User: How does a nanobody grip a helical surface where valines, an isoleucine and aromatic rings lie among glutamate, glutamine and asparagine? It has to cover greasy side chains without stranding polar ones. The target is a bacterial DUF721 domain-containing protein.

Target: MMQHIGGPLKKFLKSAGLEKGIAQQNAMETWSDVVGKNVSNNTEPIGVEHGILTVKTETPAWRQELQFQKKQIIETLNKKLNKKVIKDIRFI

Starting nanobody: QLQLVESGGGLVQAGGSMRLSCAASRNISVYTIGWHRQAPGKQRELVAKIGDDGTSYADSVKGRFTISRDNTKNTVYLQMNSLKVEDTAVYYCAADMDFFKNVYWGQGTQVTVSS

Modelled complex:
Amino acid sequence: MMQHIGGPLKKFLKSAGLEKGIAQQNAMETWSDVVGKNVSNNTEPIGVEHGILTVKTETPAWRQELQFQKKQIIETLNKKLNKKVIKDIRFI
Amino acid sequence: QLQLVESGGGLVQAGGSMRLSCAASRNISVYTIGWHRQAPGKQRELVAKIGDDGTSYADSVKGRFTISRDNTKNTVYLQMNSLKVEDTAVYYCAADMDFFKNVYWGQGTQVTVSS
Repeated sequence: MMQHIGGPLKKFLKSAGLEKGIAQQNAMETWSDVVGKNVSNNTEPIGVEHGILTVKTETPAWRQELQFQKKQIIETLNKKLNKKVIKDIRFI
Repeated sequence: QLQLVESGGGLVQAGGSMRLSCAASRNISVYTIGWHRQAPGKQRELVAKIGDDGTSYADSVKGRFTISRDNTKNTVYLQMNSLKVEDTAVYYCAADMDFFKNVYWGQGTQVTVSS
């Protein structure tokens, strides 16, 4: 795929794909650091789309309590990422 | 916000037993809960802790104190046996999720052990 695309278009597509992958990886690594071991063991960040981080939770109790903490989690995530990347978190 | 209310404190003779309760306003199962105490003129110290990894105790209370949790009542207990005069303190319940430094504290309950 990459070998068949002209220079400017190839660079754009590669940059866009790489930036999205980096944002996802950064969010997943940052999640563990922000929420700590206990929360990490009971959650799974599964992706970021349009600034919305989707996090799977182990139980409804975890989903409910993390909703109460959502604002502070977003603020701490964005501070560690050094820019406003995450707009919202969806707990499933 | 999560609210914690301690109860069960009071006056007890040395060698006696007492059970403290910490009632929470919401589901306590996701929090690590600790009992702390502060004697007059001393720093607050962790006495016992219960969380996902099990329980732990300060050396000064091992074998005498037992922390337990009843998730159906959103309550954590501290069973204190073989009480000593040096156990006299205000006992505080604290809850956190390992998430940043926001720890929820109760108002405390006085325990006085007389000789």

Reply: Every structure and binding effect here is computed, and none is measured. Numbering is sequential along each chain, not an antibody scheme, and residues are the binder's unless marked as the target's. CDR1 sits around target A61, W62 and E65, while CDR3 reaches target V34, V35, V39, Q69, Q72 and I73. This nanobody is the initial working design.

User: Is binding enhanced by S29D with F100L?

Reply: No, predicted binding is essentially unaltered. Position 29 loses its faint contact with target A61, and L100 lies against target Q69 instead of Q72. M97 leaves target V39 and W62, while F99 trades target V34 for V39 and L66, perhaps compensating. Neither substitution is kept.

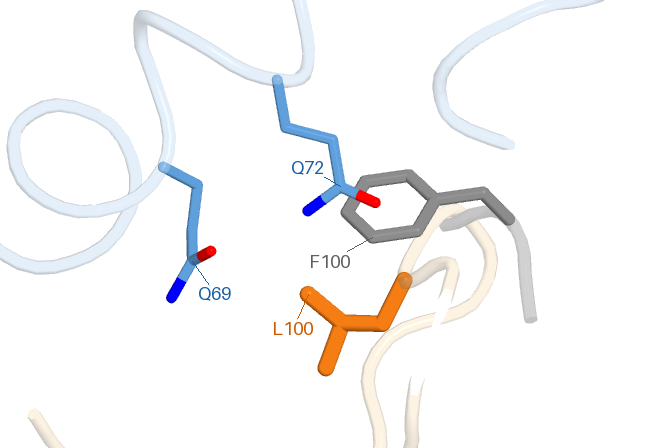
F100L beside target Q69 and Q72, with the old side chain gray, the new one orange and target residues blue. In every panel, a dashed line is a polar contact in that particular model; the text goes by what most predictions agree on, which may be fewer bonds.

User: Tell me what F99N, F100D and Y104M do to affinity.

Reply: They lower predicted affinity and are dropped. F99 lies against target V34, V35, Q69, Q72 and I73, F100 meets target Q72, and Y104 hydrogen-bonds to target Q69. The candidate cannot be placed reliably, but small polar groups plausibly cover this greasy patch poorly.

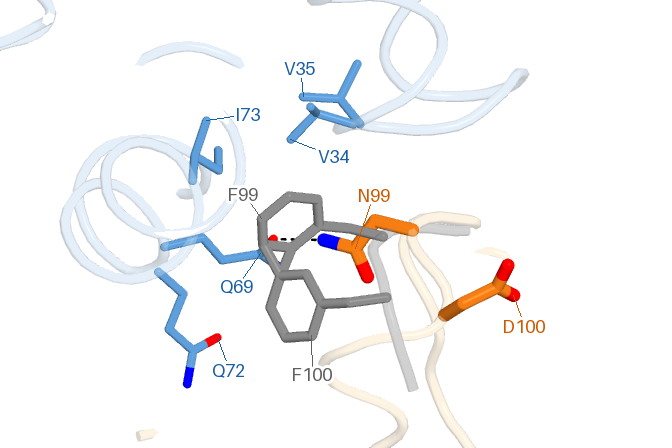
F99N and F100D with target V34, V35, Q69, Q72 and I73.

User: Will D53E with N102S let the binder engage more strongly?

Reply: No, about as strongly in the model, so neither stays. CDR2 loses the salt bridge from D53 to target K37, and the shorter S102 loses the hydrogen bond to target Q72. Neither link appears essential.

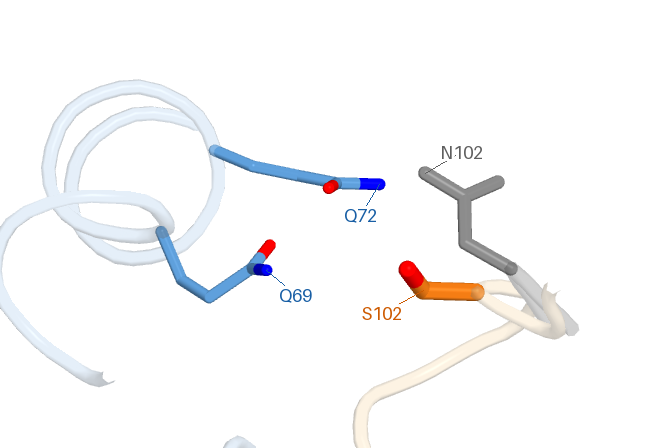
N102S near target Q69 and Q72.

User: Can R26Y with F100Y be regarded as beneficial?

Reply: No, the pair is predicted to be detrimental and is discarded. R26 rests on target F68 and forms a salt bridge with target E65, which tyrosine cannot do. F100Y adds a hydroxyl to the ring that meets target Q72. Without a dependable pose, the cause remains uncertain.

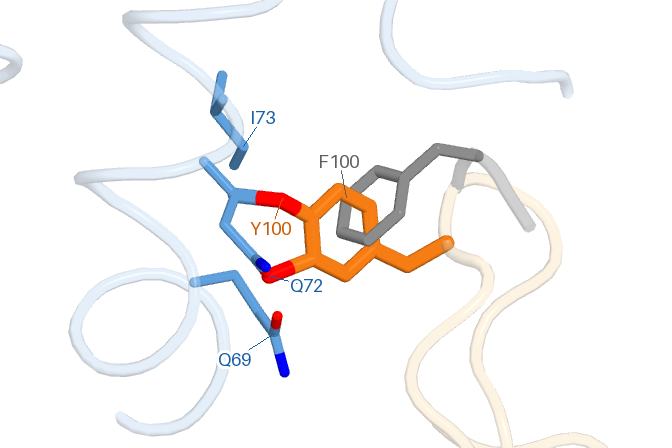
F100Y with target Q69, Q72 and I73.

User: Claim: the S29Y, Y31H, D53W candidate binds better than the working design. Agree or disagree?

Reply: Disagree; it is predicted to be about equal and is not adopted. Y29 settles against target A61, but H31 keeps only packing with target E65, losing the hydrogen bond. W53 gives up the salt bridge to target K37. Gains and losses may cancel.

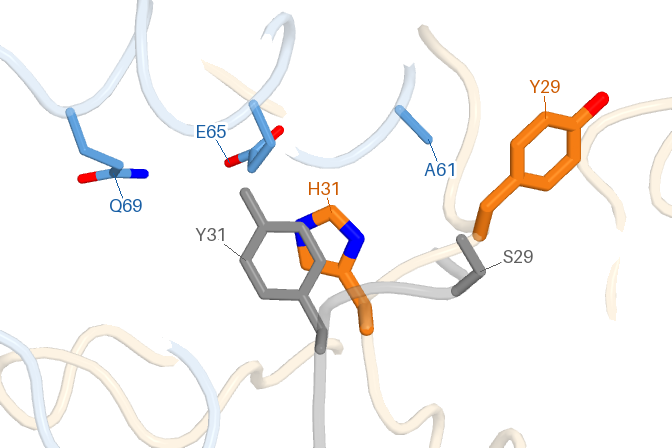
Y31H and S29Y with target A61, E65 and Q69.

User: Is binding enhanced by Y31I with D53K?

Reply: No, it is computed to be essentially unaltered, and the working design stands. I31 lies against target E65 without the hydrogen bond, and K53 grazes target N38 rather than pairing with K37. Both polar links again look dispensable.

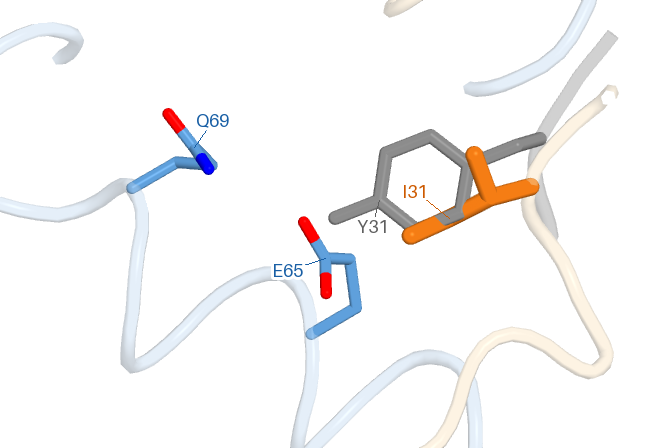
Y31I beside target E65 and Q69.

User: What do Y31F and M97L do to affinity?

Reply: They raise predicted affinity, and this candidate becomes the working design. F31 stays against target E65 without its hydroxyl. In CDR3, L97 keeps target W62 and exchanges target V39 for E65 and Q69. Leucine, less flexible than methionine, may cost less to hold in place, though neither substitution is tested alone.

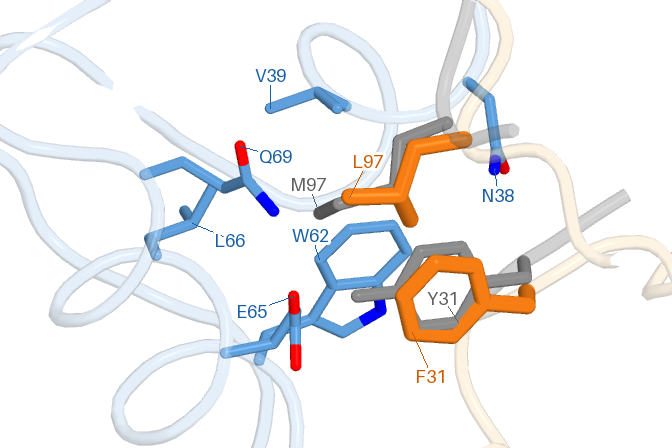
M97L and Y31F with target V39, W62, E65 and Q69.

User: Will F31Y, I33V and L97F make engagement stronger?

Reply: No, modelled engagement is weaker, so none is kept. Y31 regains its hydrogen bond to target E65, and position 33 stays off the interface. F97 adds target V39 and L66, but F99 and Y104 lose their hold on target Q69. The larger ring may crowd its neighbours.

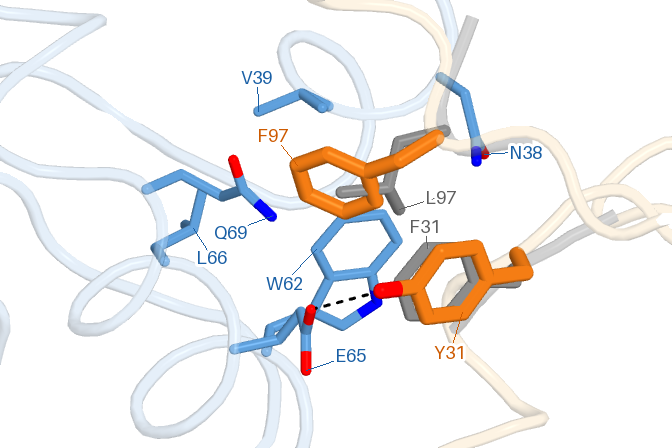
L97F and F31Y with target V39, W62, E65, L66 and Q69.

User: Is R26F with V30W beneficial for engagement?

Reply: No, it is predicted to be highly detrimental and is set aside. No trustworthy pose emerges. R26F removes the charge paired with target E65, and tryptophan may be too bulky where V30 fits against target A61, W62 and E65.

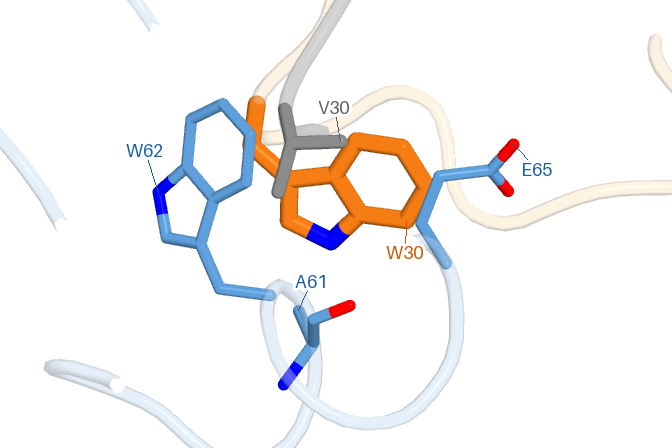
V30W, laid onto the working design's pose, with target A61, W62 and E65.

User: Claim: N27W, F31N and L97H make a better binder. Agree?

Reply: Disagree; predicted binding is far worse, and all are dropped. N27 only brushes target A61 and E65, whereas F31 and L97 press against target E65, with L97 also meeting target W62 and Q69. Polar replacements may spoil that packing, but the candidate's placement is unresolved.

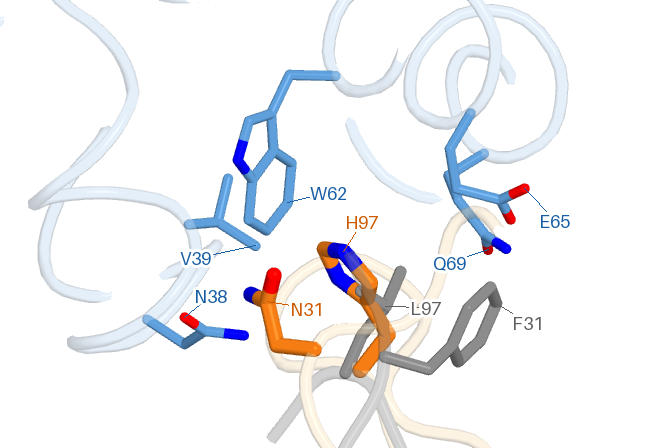
L97H and F31N, laid onto the working design's pose, with target W62, E65 and Q69.

User: Is binding enhanced by F31M with F99R?

Reply: No, it is diminished in the prediction, so neither stays. M31 still meets target E65. R99, however, abandons target V35, V39, Q69 and I73 for G36, suggesting that a charge suits this largely nonpolar patch badly.

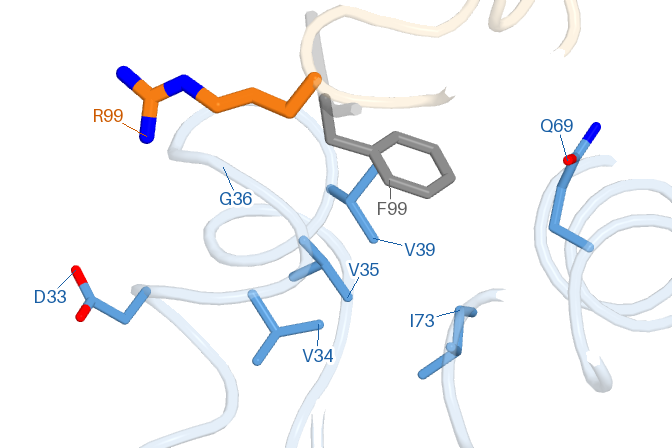
F99R with target V35, G36, V39, Q69 and I73.

User: Tell me what S29M, D98S and Y104E do to affinity.

Reply: They sharply lower computed affinity and are discarded. M29 sits more firmly on target A61, and position 98 remains marginal near target N38. E104 loses the hydrogen bond to target Q69, while F100 slips off target T76. Those losses are plausible causes, though unproven.

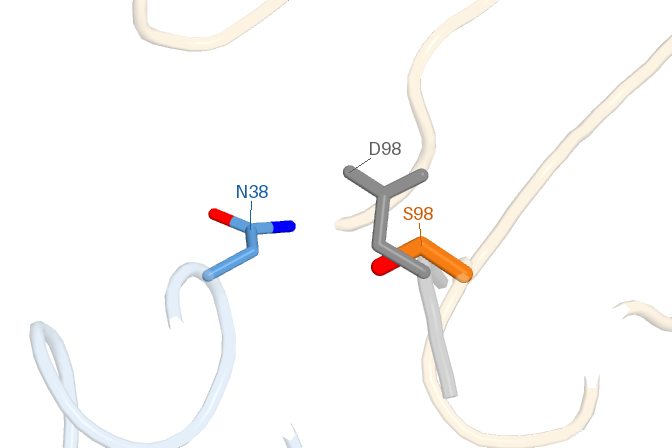
D98S beside target N38.

User: Will S29Y with L97I let the binder engage more strongly?

Reply: No, far less strongly by prediction, so the working design stands. No reliable pose shows the new contacts. Y29, by target A61, is tolerated in an earlier candidate, so suspicion falls on I97, whose branch near the backbone may fit poorly against target W62, E65 and Q69.

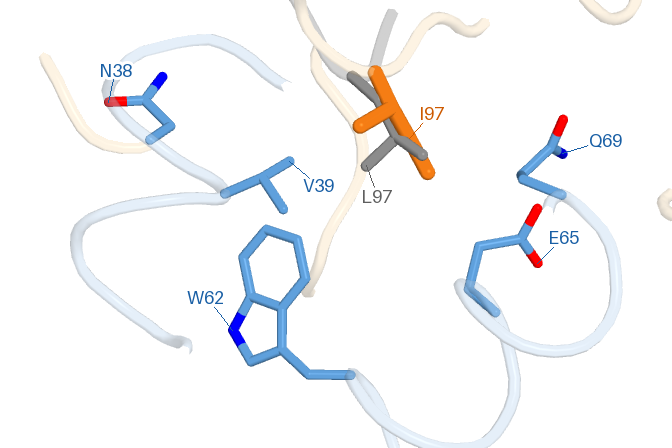
L97I with target W62, E65 and Q69.

User: Can F99L with F100G be regarded as beneficial?

Reply: No, the pair is predicted to be inconsequential and is not kept. L99 retains target V35, V39, Q69 and I73 and adds a backbone hydrogen bond to target Q72. G100 surrenders the ring's packing against target V34, Q72, I73 and T76. A gain could be masking a loss.

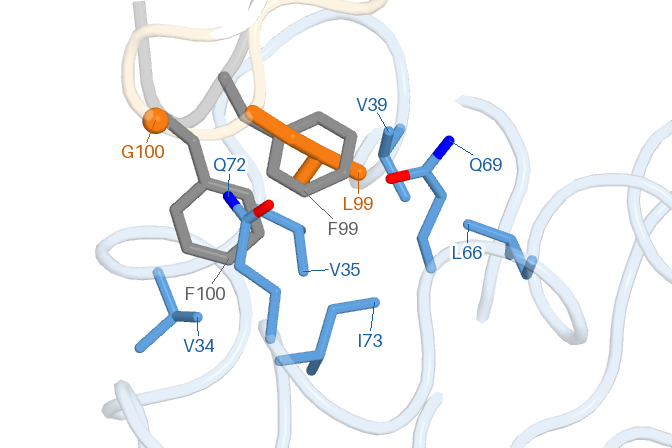
F99L and F100G with target V34, V35, V39, Q69, Q72 and I73.

User: Claim: the T32V, D98S, F99L candidate is a better binder. Agree or disagree?

Reply: Agree, it is predicted to bind far better and becomes the working design. Position 32 makes no lasting target contact either way, and S98 only skims target V35 and N38. L99 keeps target V35, V39 and Q69 but not I73, and L97 gains a backbone hydrogen bond to target N38. CDR3 may sit more comfortably, but the contacts neither explain so large a gain nor single out a substitution.

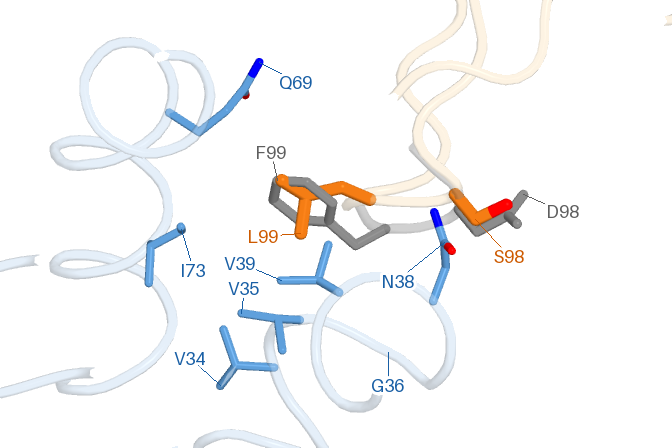
F99L and D98S with target V35, N38, V39, Q69 and I73.

User: Is binding enhanced by S29G with F100G?

Reply: No, predicted binding is greatly diminished, and both are dropped. G29 loses a light touch on target A61, G100 leaves target V34, Q72, I73 and T76, and L99 loses target V39. Lost packing and floppier loops may both contribute, although F100G is tolerated in the earlier pairing with F99L.

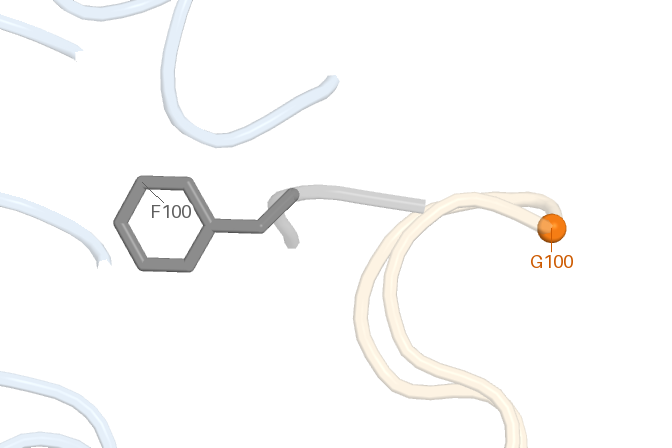
F100G, with the old binder laid onto the new pose and no target residue close enough to draw.

User: What do L97M and L99F do to affinity?

Reply: They lower expected affinity steeply, so both leucines stay. M97 adds target V39, E65 and Q69, and F99 adds target I73. The backbone hydrogen bond to target N38 passes from position 97 to V30. That shift may matter, but the broader contacts do not explain the drop.

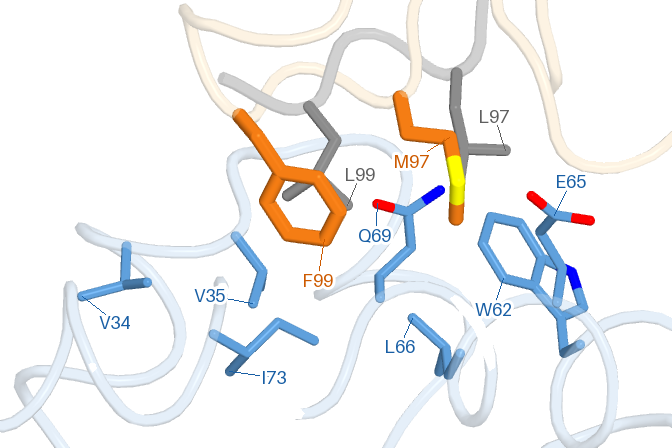
L97M and L99F with target V35, W62, E65, Q69 and I73.

User: Which design is best overall?

Reply: The one carrying Y31F, T32V, M97L, D98S and F99L. It is predicted to bind far better than the start, with a confidently modelled interface.

Final nanobody: QLQLVESGGGLVQAGGSMRLSCAASRNISVFVIGWHRQAPGKQRELVAKIGDDGTSYADSVKGRFTISRDNTKNTVYLQMNSLKVEDTAVYYCAADLSLFKNVYWGQGTQVTVSS

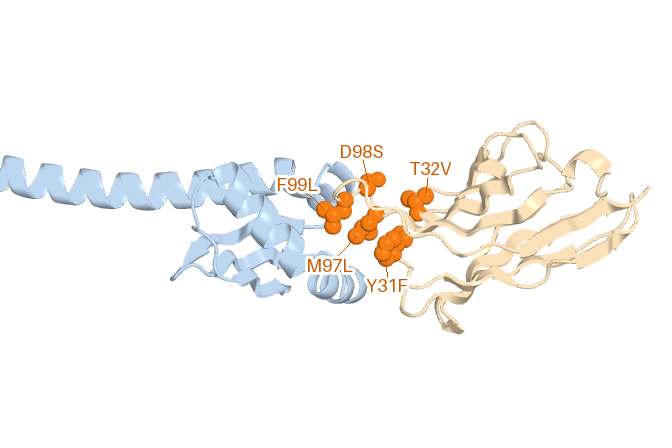
The final complex, with the target pale blue, the binder pale orange and the substituted side chains as orange spheres.

User: What does this target want from a binder?

Reply: The predictions favor a nonpolar CDR3 in which shape matters more than bulk. Leucine suits position 97, against target W62 with a backbone hydrogen bond to target N38, and position 99, against target V35, V39 and Q69. The F100 ring covers target V34, Q72, I73 and T76. Y104 hydrogen-bonds to target Q69, while the bond from N102 to target Q72 seems optional.

In CDR1, they favor a positive R26 paired with target E65, a compact V30 against target A61 and W62, and F31 lying on target E65. V32 and S98 accompany the gain without a clear contact role, and position 53 appears tolerant.

They disfavor charged or polar groups at 99, rings or isoleucine at 97, aromatics at 26 and 30, and replacing Y104. Every candidate combines substitutions, so each of these preferences is an inference.